Changing a minibinder against a ribosomal-protein-alanine N-acetyltransferase

An arginine on a helix, just past a short glycine-arginine-glycine loop, is the most distinctive residue of this site on the ribosomal-protein-alanine N-acetyltransferase from Beutenbergiaceae. Nearby lie a glutamate, a lysine and a leucine, followed by a long helical stretch rich in alanine. The binder was a helical miniprotein of 66 residues. Every structure and every verdict on binding here came from computation, not from experiment.

Target sequence: MWPTRITDGRLELRPLRRRDFREWNELRRRNAAWLQPWEATVPPTEGRPAMTFGQWIRESNRAARAGQSRPWAVWLEGRLVGQVTVTGITRGSLSSAAIGYWISRDVAGRGITPRAVALAVDDCFGTLGLHRVEINIRPENAASLRVVAKLGLRDEGVRKAYLHIQGHWADHRTFAITAEEVTGTMVERLEANLAAAAAAAAAAAAVPAAPEPREIPGS

Starting binder sequence: SEEEVRAALAALAQLVVLLDREGATDKQLEAFVELVKKRQKEKGKPLTAKEVEEVYQEFVEEQKKQ

Structure prediction before any mutation:
């Protein structure tokens, strides 16, 4: 069903509406330089006509209602802060989708993106009934790599010249997870991973130093 | 004891998740864990769950001042 929304505390995933144009434009302009090195582009040979924001919203909703995508916007306490987009939904033997995401620089590093992506993956495995989700990340994009690390996705290697970015085809690392690898929800997995990392750090610091071993005389 | 250490680590884990849900930055989460580690070093042994909660309250109050 589309449109729809997902809420988790201060965070809401819901699609953009035509009336979000001003907030969307301001957010995009403010973040253009921060996001441009990582965003997929369309090569000139594809010949896509420019779309207005309203046309883009209508097309995005049509594709989502047809089960081809899920274009979530990320809202923090009612403020637009980013996007999580489910694309490449493929049924049948593959039963998979890809997820792309971005967050505004002013709220980066606050755990928003991993949680938003976790909610989107839970929607993929639950409502959409998909088997697999993947995230494709430029190797140089440390912020995006931290997101998949927090979620505990498997590294499946490098796809050479995978997506078009800034006029060229760029390598991407592929990370993936399947529904059967997740106990409970992805949100629960995210929180368990955070908890485990903190506990491990504190436990390691609590271990006393081992006694210095005696030297063994010339044996 | 092992049960006391497990309880302390469970309390730490719950508080880290709580801070994350409340919007703490990655640096703030790291700072909280580092404060717990610092207090353990000062004590010379692992903190109790109650002591971890006390460190959490101290941390939250310090964050409110700035």
């Amino acid at each position: 069903m589309w449109p729809t929304r997902i809420t988790d505390g201060r965070l809401e995933l819901r699609p953009l509406r035509r009336r979000d144009f001003r907030e969307w434009n301001e957010l995009r302009r403010r973040n253009a330089a921060w996001l441009q090195p990582w965003e997929a582009t369309v090569p000139p040979t594809e010949g896509r006509p420019a779309m207005t924001f309203g046309q883009w919203i209508r097309e995005s909703n049509r594709a989502a209602r047809a089960g081809q995508s899920r274009p979530w916007a990320v809202w923090l306490e009612g403020r637009l802060v980013g996007q999580v987009t489910v694309t490449g939904i493929t049924r049948g033997s593959l039963s998979s989708a890809a997820i792309g995401y971005w967050i505004s620089r002013d709220v980066a590093g606050r755990g928003i993106t991993p949680r938003a992506v976790a909610l989107a993956v839970d929607d993929c495995f639950g409502t959409l009934g998909l088997h697999r989700v993947e995230i494709n990340i430029r190797p140089e994009n440390a912020a995006s790599l931290r997101v998949v690390a927090k979620l505990g996705l498997r590294d499946e290697g490098v796809r050479k010249a995978y997506l078009h970015i800034q006029g060229h085809w760029a390598d991407h690392r592929t990370f993936a997870i399947t529904a059967e690898e997740v106990t409970g929800t992805m949100v629960e997995r995210l929180e368990a991973n955070l908890a485990a990392a903190a506990a491990a750090a504190a436990a390691a610091a609590a271990v006393p130093a081992a006694p210095e071993p005696r030297e063994i005389p010339g044996s | 004891s092992e049960e006391e250490v497990r309880a302390a680590l469970a309390a730490l884990a719950q508080l880290v998740v709580l801070l994350d849900r409340e919007g703490a930055t990655d640096k703030q989460l790291e700072a909280f864990v580092e404060l717990v580690k610092k207090r353990q070093k000062e004590k010379g042994k692992p903190l109790t769950a109650k002591e971890v909660e006390e460190v959490y309250q101290e941390f939250v109050e310090e964050q409110k001042k700035q």

In the starting model, the binder's first helix laid Leu9, Leu12, Ala13 and Val16 against the target's alanines, while its Asp20 and Arg21 formed salt bridges with the target's Arg115 and Glu191, respectively. The following binder loop and the start of the second helix met the target's glycine-rich loop, and the rest of that helix reached toward the target's Ala206. Each mutant was made from the best design so far, called the incumbent, and compared with it. Changes always refer to binder residues.

Introduced into the starting design, Leu9Val/Val16Ser/Arg21Ser produced a large loss in predicted binding. Leu9 had rested on the target's Ala199 and Ala203, Val16 had covered its Ala198, and Arg21 had paired with its Glu191. The mutant could not be placed reliably on the target, so its contacts were unknown. Smaller side chains probably gave up both nonpolar packing and a charge pair, though no single change could be blamed.

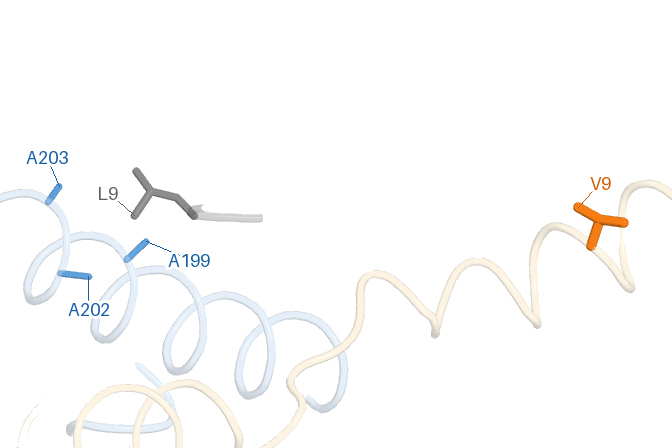
Leu9Val, overlaid on the earlier pose near Ala199, Ala202 and Ala203, with the old side chain gray, the new one orange and target residues blue. Each close-up shows one of several predicted models, with close polar atoms joined by dashes; some don't hold up in repeat predictions, and the text doesn't count them.

The modelled interaction between the target and the Leu9Lys/Ala13Val/Asp20Glu mutant suffered badly. No dependable pose emerged. Lysine brought a charge to where Leu9 had met the target's alanines, valine added bulk where Ala13 had touched the target's Ala195, and glutamate lengthened the side chain that had paired with the target's Arg115. Any of these could have spoiled the fit.

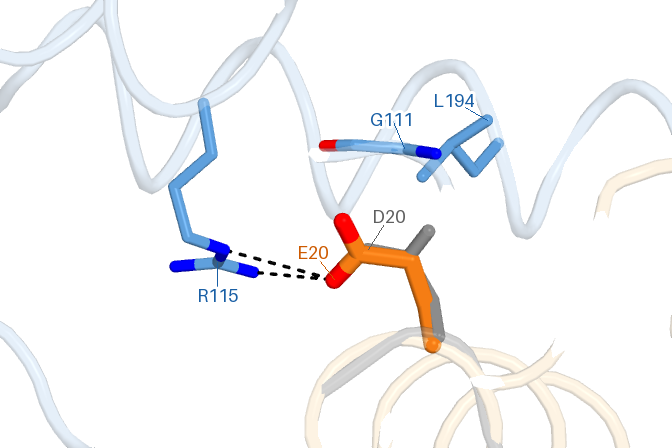
Asp20Glu beside the target's Gly111, Arg115 and Leu194.

Taken alone, Ala13Gly was predicted to bind the target much more tightly than the incumbent. Ala13 had packed against the target's Ala195, whereas glycine only grazed it. Glycine usually destabilizes a helix, and the reduced contact did not itself explain the gain. One possibility is that removing the methyl group let the two helices settle together more comfortably. This mutant became the incumbent.

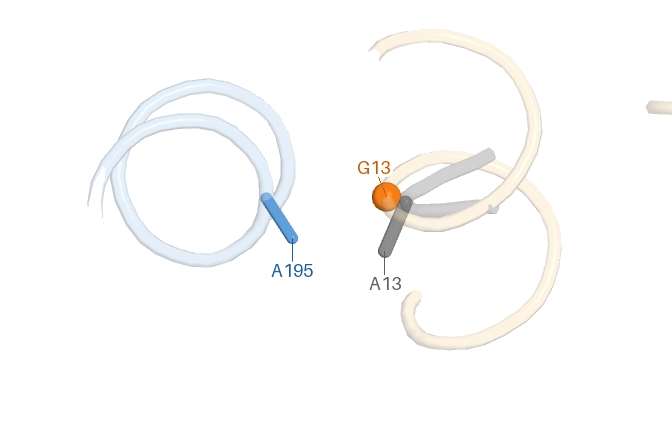
Ala13Gly opposite the target's Ala195.

Leu12Ile/Asp20Glu/Arg21Gln, compared with the new incumbent, was predicted to reduce affinity sharply. Leu12 had lain on the target's Ala198, and Asp20 and Arg21 had made salt bridges to its Arg115 and Glu191. The mutant's position on the target was uncertain. Glutamine cannot form a salt bridge and glutamate shifts the reach of the negative charge, so disturbed charge pairing was a plausible but unproven cause.

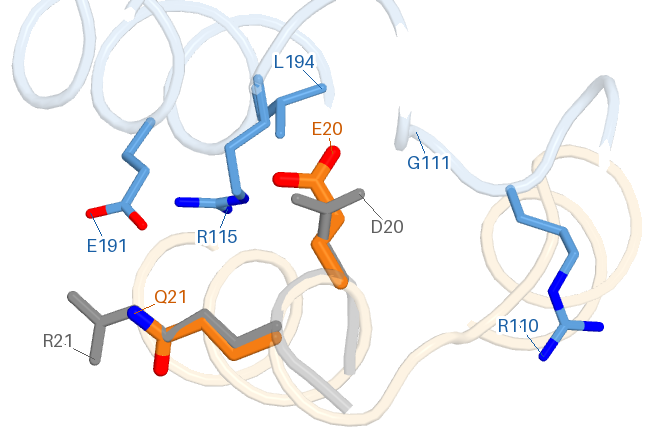
Arg21Gln and Asp20Glu, overlaid on the earlier pose near the target's Arg115, Glu191 and Leu194.

Introduced into the incumbent, Val16Ile produced a steep drop in computed binding. Valine had packed on the target's Ala198, and isoleucine kept that contact while also reaching its Leu194. Touching more of the target therefore did not mean a better design. The extra carbon may have crowded a snug spot and propped the helices apart.

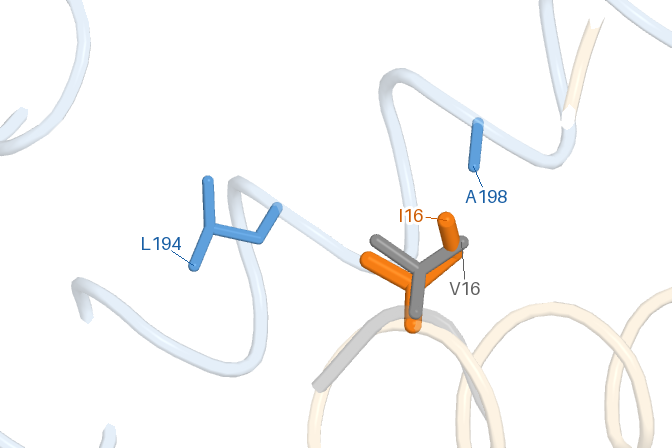
Val16Ile against the target's Leu194 and Ala198.

The predicted interaction between the target and the Val17Ile/Glu22Asp/Lys37Glu mutant was greatly weakened. In the incumbent, Val17 leaned on the target's Glu191, Glu22 merely brushed its Arg10, and Lys37 lay against its Ala205. Modelling gave no trustworthy arrangement for the mutant. Added bulk at position 17 or the charge reversal at position 37 might have been responsible, but the changes were not separated.

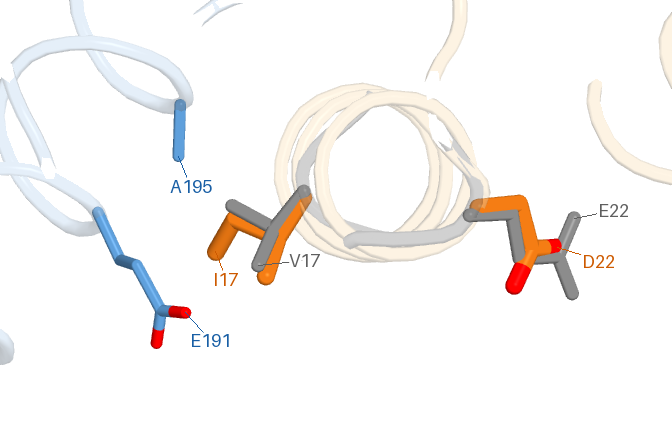
Val17Ile and Glu22Asp, overlaid on the earlier pose with the target's Glu191 and Ala195.

The Val16Leu/Arg21Gln/Pro46Ile mutant was expected to bind far less tightly than the incumbent. It too lacked a reliable pose. The original residues had contacted the target's Ala198, Glu191 and Ala206, respectively. Enlarging position 16 and removing the charge at position 21 both echoed earlier losses, although replacing the loop proline could also have contributed.

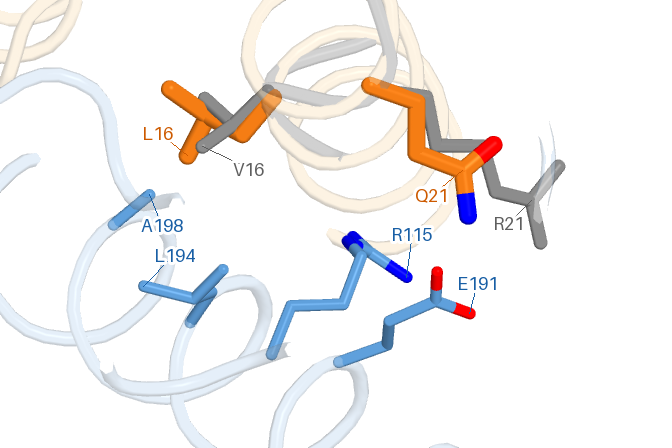
Arg21Gln and Val16Leu, overlaid on the earlier pose near the target's Arg115, Glu191, Leu194 and Ala198.

Gly23His, compared with the incumbent, was predicted to lower affinity severely. Gly23 sat in the loop after the binder's first helix, where its backbone hydrogen-bonded to the target's Arg110. With histidine there, the model settled on no convincing complex. Glycine can adopt backbone angles that other residues find costly, so histidine may have distorted the turn or simply lacked room.

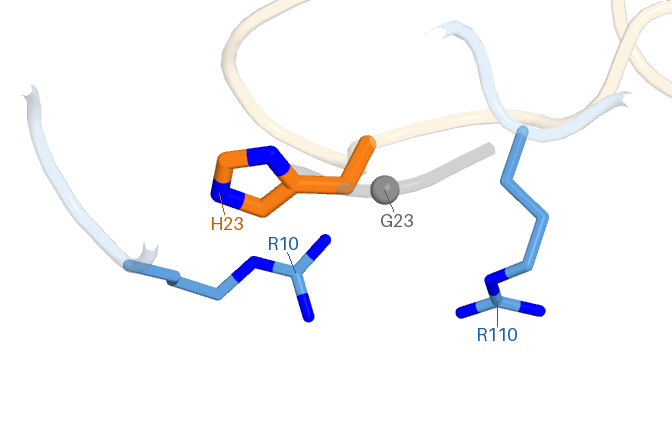
Gly23His, overlaid on the earlier pose near the target's Arg10 and Arg110.

Introduced into the incumbent, Asp20Tyr/Thr25Ser/Pro46Gly produced a gain in predicted binding. Asp20 had formed a salt bridge with the target's Arg115 and touched its Leu194. Tyrosine gave up the charge pair but packed against the target's Gly111, Arg115 and Leu194, and hydrogen-bonded to the backbone of Gly111. An aromatic ring suits such a pocket because it can lie against exposed backbone, an arginine side chain and a leucine at once.

Elsewhere in this mutant, Ser25 kept threonine's contact with the target's Arg110, while Gly46 retained little of proline's contact with its Ala206. The hydrogen bond from the binder's Gly23 to Arg110 disappeared. The ring was an appealing explanation for the gain, but this comparison could not divide the credit. All three changes joined Ala13Gly in the incumbent.

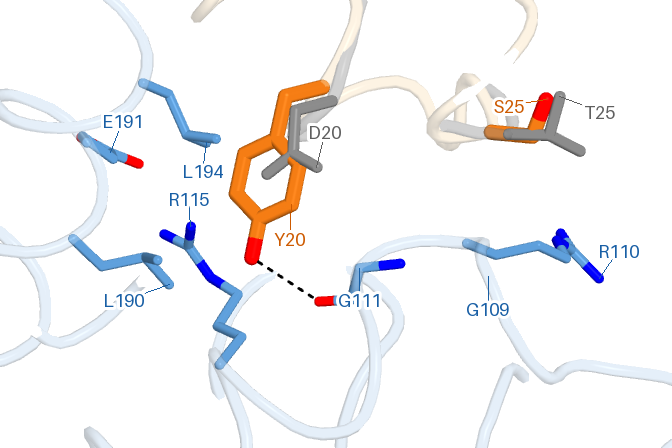
Asp20Tyr and Thr25Ser among the target's Arg110, Gly111, Arg115 and Leu194.

The computed interaction between the target and the Gln57Glu mutant was essentially unaffected. Position 57 lay on the binder's third helix, and neither glutamine nor glutamate made lasting contact with the target. The added charge presumably had nothing on the target to attract or repel, and the change was not kept.

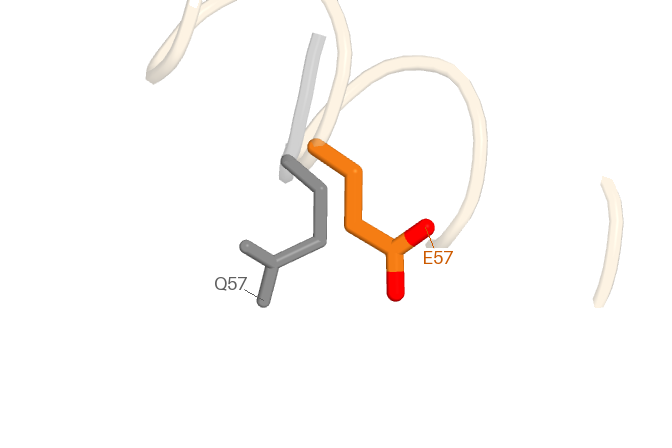
Gln57Glu, with no target residue close enough to be drawn.

The Asp26Pro/Lys37Arg/Lys45Arg mutant was predicted to hold the target much more weakly than the incumbent. Asp26, at the start of the binder's second helix, had made a backbone-to-backbone hydrogen bond with the target's Gly109 and a salt bridge with its Lys150. Proline, which has neither an amide hydrogen nor a charge, packed against the target's loop from Gly109 to Gly111 but made neither bond. Arg37 only skimmed the alanines around the target's Ala205, and position 45 stayed clear of the target. The binder also lost Tyr20's hydrogen bond and Gln40's packing on the target's Ala206. Proline was the likeliest cause, though it was not tested alone.

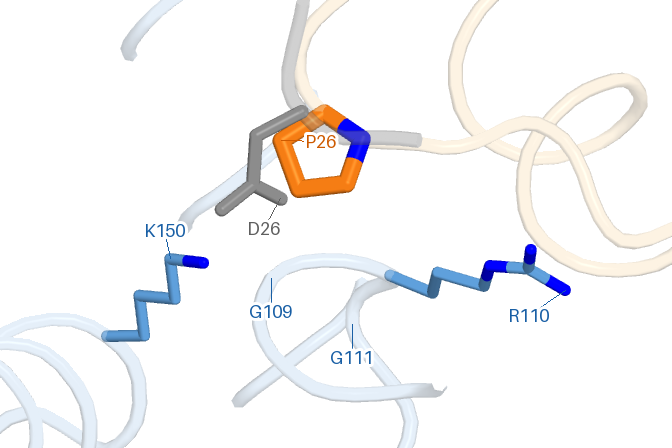
Asp26Pro beside the target's Gly109, Arg110, Gly111 and Lys150.

Leu12Lys, compared with the incumbent, was predicted to cut affinity substantially. Leucine had covered the target's Ala198, whereas lysine packed on its Ala202 instead. The binder's Val17 picked up the target's Ala195 and its Gln40 left Ala206, suggesting a shift along the interface. Alanines offer a charged group no partner, so lysine was probably a poor substitute for a compact hydrophobic side chain.

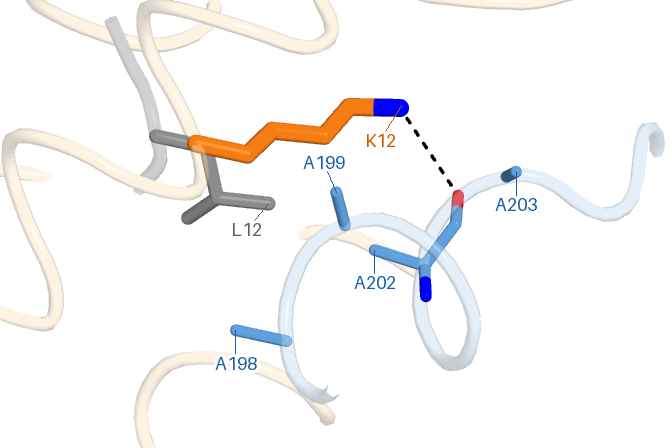
Leu12Lys facing the target's Ala198, Ala199, Ala202 and Ala203.

Introduced into the incumbent, Gly46Tyr produced no net change in modelled binding. Glycine had scarcely reached the target's Ala206, while tyrosine packed on its Ala203 and hydrogen-bonded to that residue's backbone. The binder's Val17 and Lys37 gained contacts with the target's Ala195 and Ala202, but its Gln40 lost Ala206. These gains and losses may have offset one another, and Gly46 stayed.

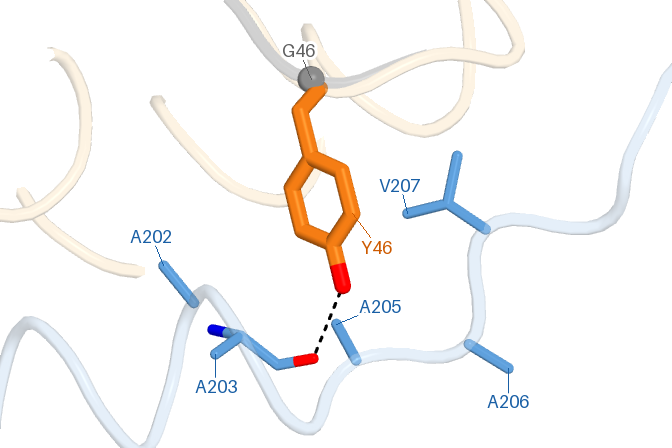
Gly46Tyr near the target's Ala202, Ala203 and Ala206.

The predicted interaction between the target and the Tyr20Ala mutant suffered. Alanine lost the hydrogen bond and the packing against the target's Gly111 and Arg115, keeping just a faint touch on its Leu194. This single change showed that the tyrosine side chain contributed in the model, probably by filling the space among those residues.

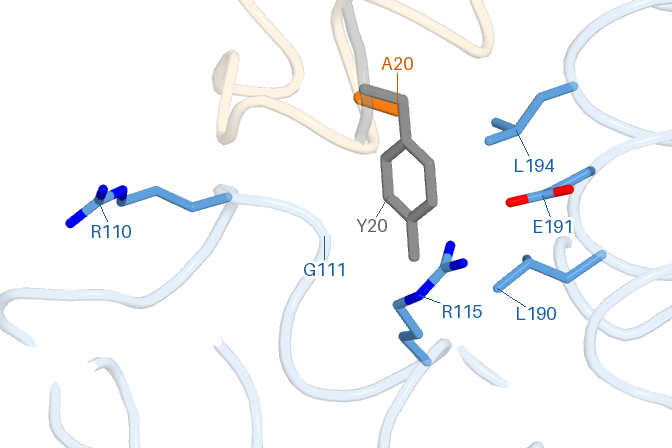
Tyr20Ala among the target's Gly111, Arg115 and Leu194.

Taken alone, Tyr20Phe was expected to bind about as tightly as the incumbent. Without the hydroxyl it made no hydrogen bond to the target's Gly111, yet the ring still packed on Gly111, Arg115 and Leu194 and also reached the target's Leu190 and Glu191. Together with the alanine result, this suggested that the ring mattered and that the hydrogen bond was replaceable. Tyr20 was retained.

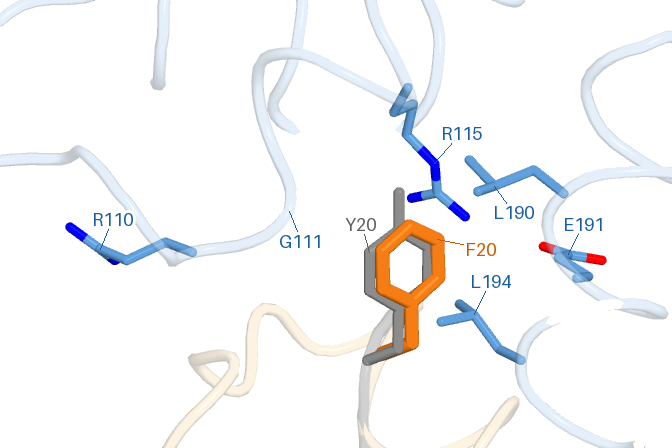
Tyr20Phe among the target's Gly111, Arg115, Leu190, Glu191 and Leu194.

Leu12Ile, compared with the incumbent, was predicted to preserve affinity. Isoleucine packed on the target's Ala198 as leucine had, so this position apparently accepted either hydrophobic shape. That pointed toward the other changes as the trouble in Leu12Ile/Asp20Glu/Arg21Gln, although the background then was different. Leu12 remained in place.

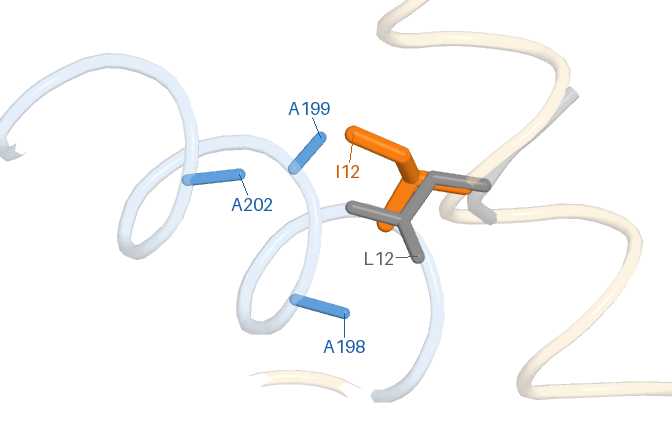
Leu12Ile beside the target's Ala198, Ala199 and Ala202.

Introduced into the incumbent, Arg21Tyr produced a large loss in predicted binding. Arginine had formed a salt bridge with the target's Glu191 despite sitting near the like charge of its Arg115. Tyrosine removed that repulsion, packed on both residues and hydrogen-bonded to Glu191, but the design still fared far worse. The salt bridge was probably worth more than these replacements, consistent with the losses in the mutants carrying serine or glutamine here. The incumbent stood.

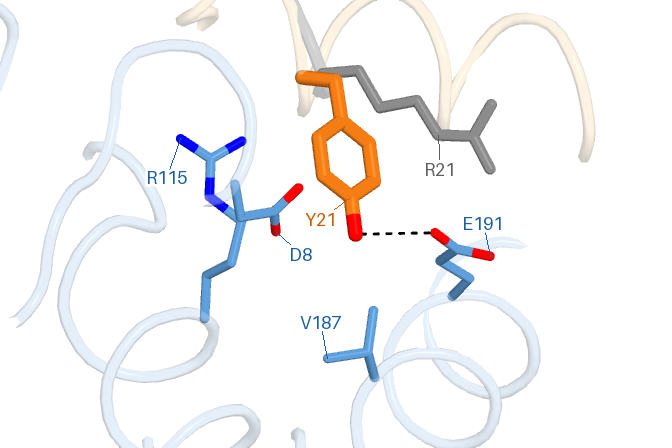
Arg21Tyr near the target's Arg115, Val187 and Glu191.

The best design overall was Ala13Gly/Asp20Tyr/Thr25Ser/Pro46Gly. It was predicted to bind far better than the starting design, and its interface was modelled with confidence.

Final binder sequence: SEEEVRAALAALGQLVVLLYREGASDKQLEAFVELVKKRQKEKGKGLTAKEVEEVYQEFVEEQKKQ

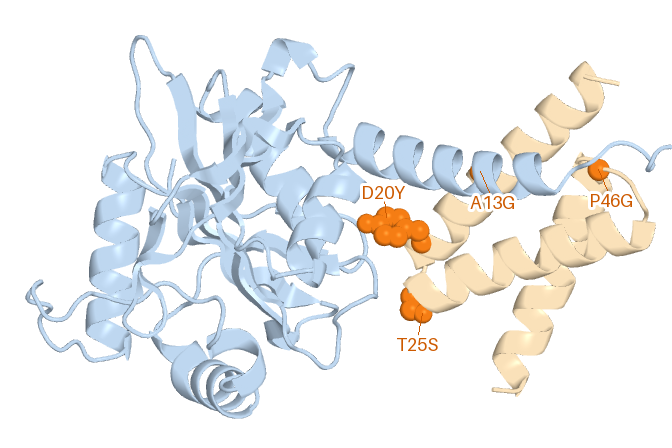
The final complex, with the target pale blue, the binder pale orange and the side chains that differ from the start shown as orange spheres.

Along this target's alanine-rich helix, the predictions favor a close, nonpolar fit. On the binder, that means glycine at position 13 opposite the target's Ala195, valine at 16 and leucine or isoleucine at 12 over its Ala198. The binder's Leu9, Val17, Val33, Lys37 and Gln40 complete this face, with Gln40 hydrogen-bonding to the backbone of the target's Ala202, although none was tested alone. Extra bulk at binder position 16 and a lysine at 12 are best avoided.

At the polar end, the predictions favor an aromatic ring at binder position 20 against the target's Gly111, Arg115 and Leu194, and arginine at 21 to pair with its Glu191. They also favor keeping the binder's Gly23 in the turn and, less certainly, its Asp26 for the target's Gly109 and Lys150. Binder positions 46 and 57 appear to offer some latitude. Elsewhere, the predictions argue against trading a salt bridge to Glu191 or a snug fit for additional contacts.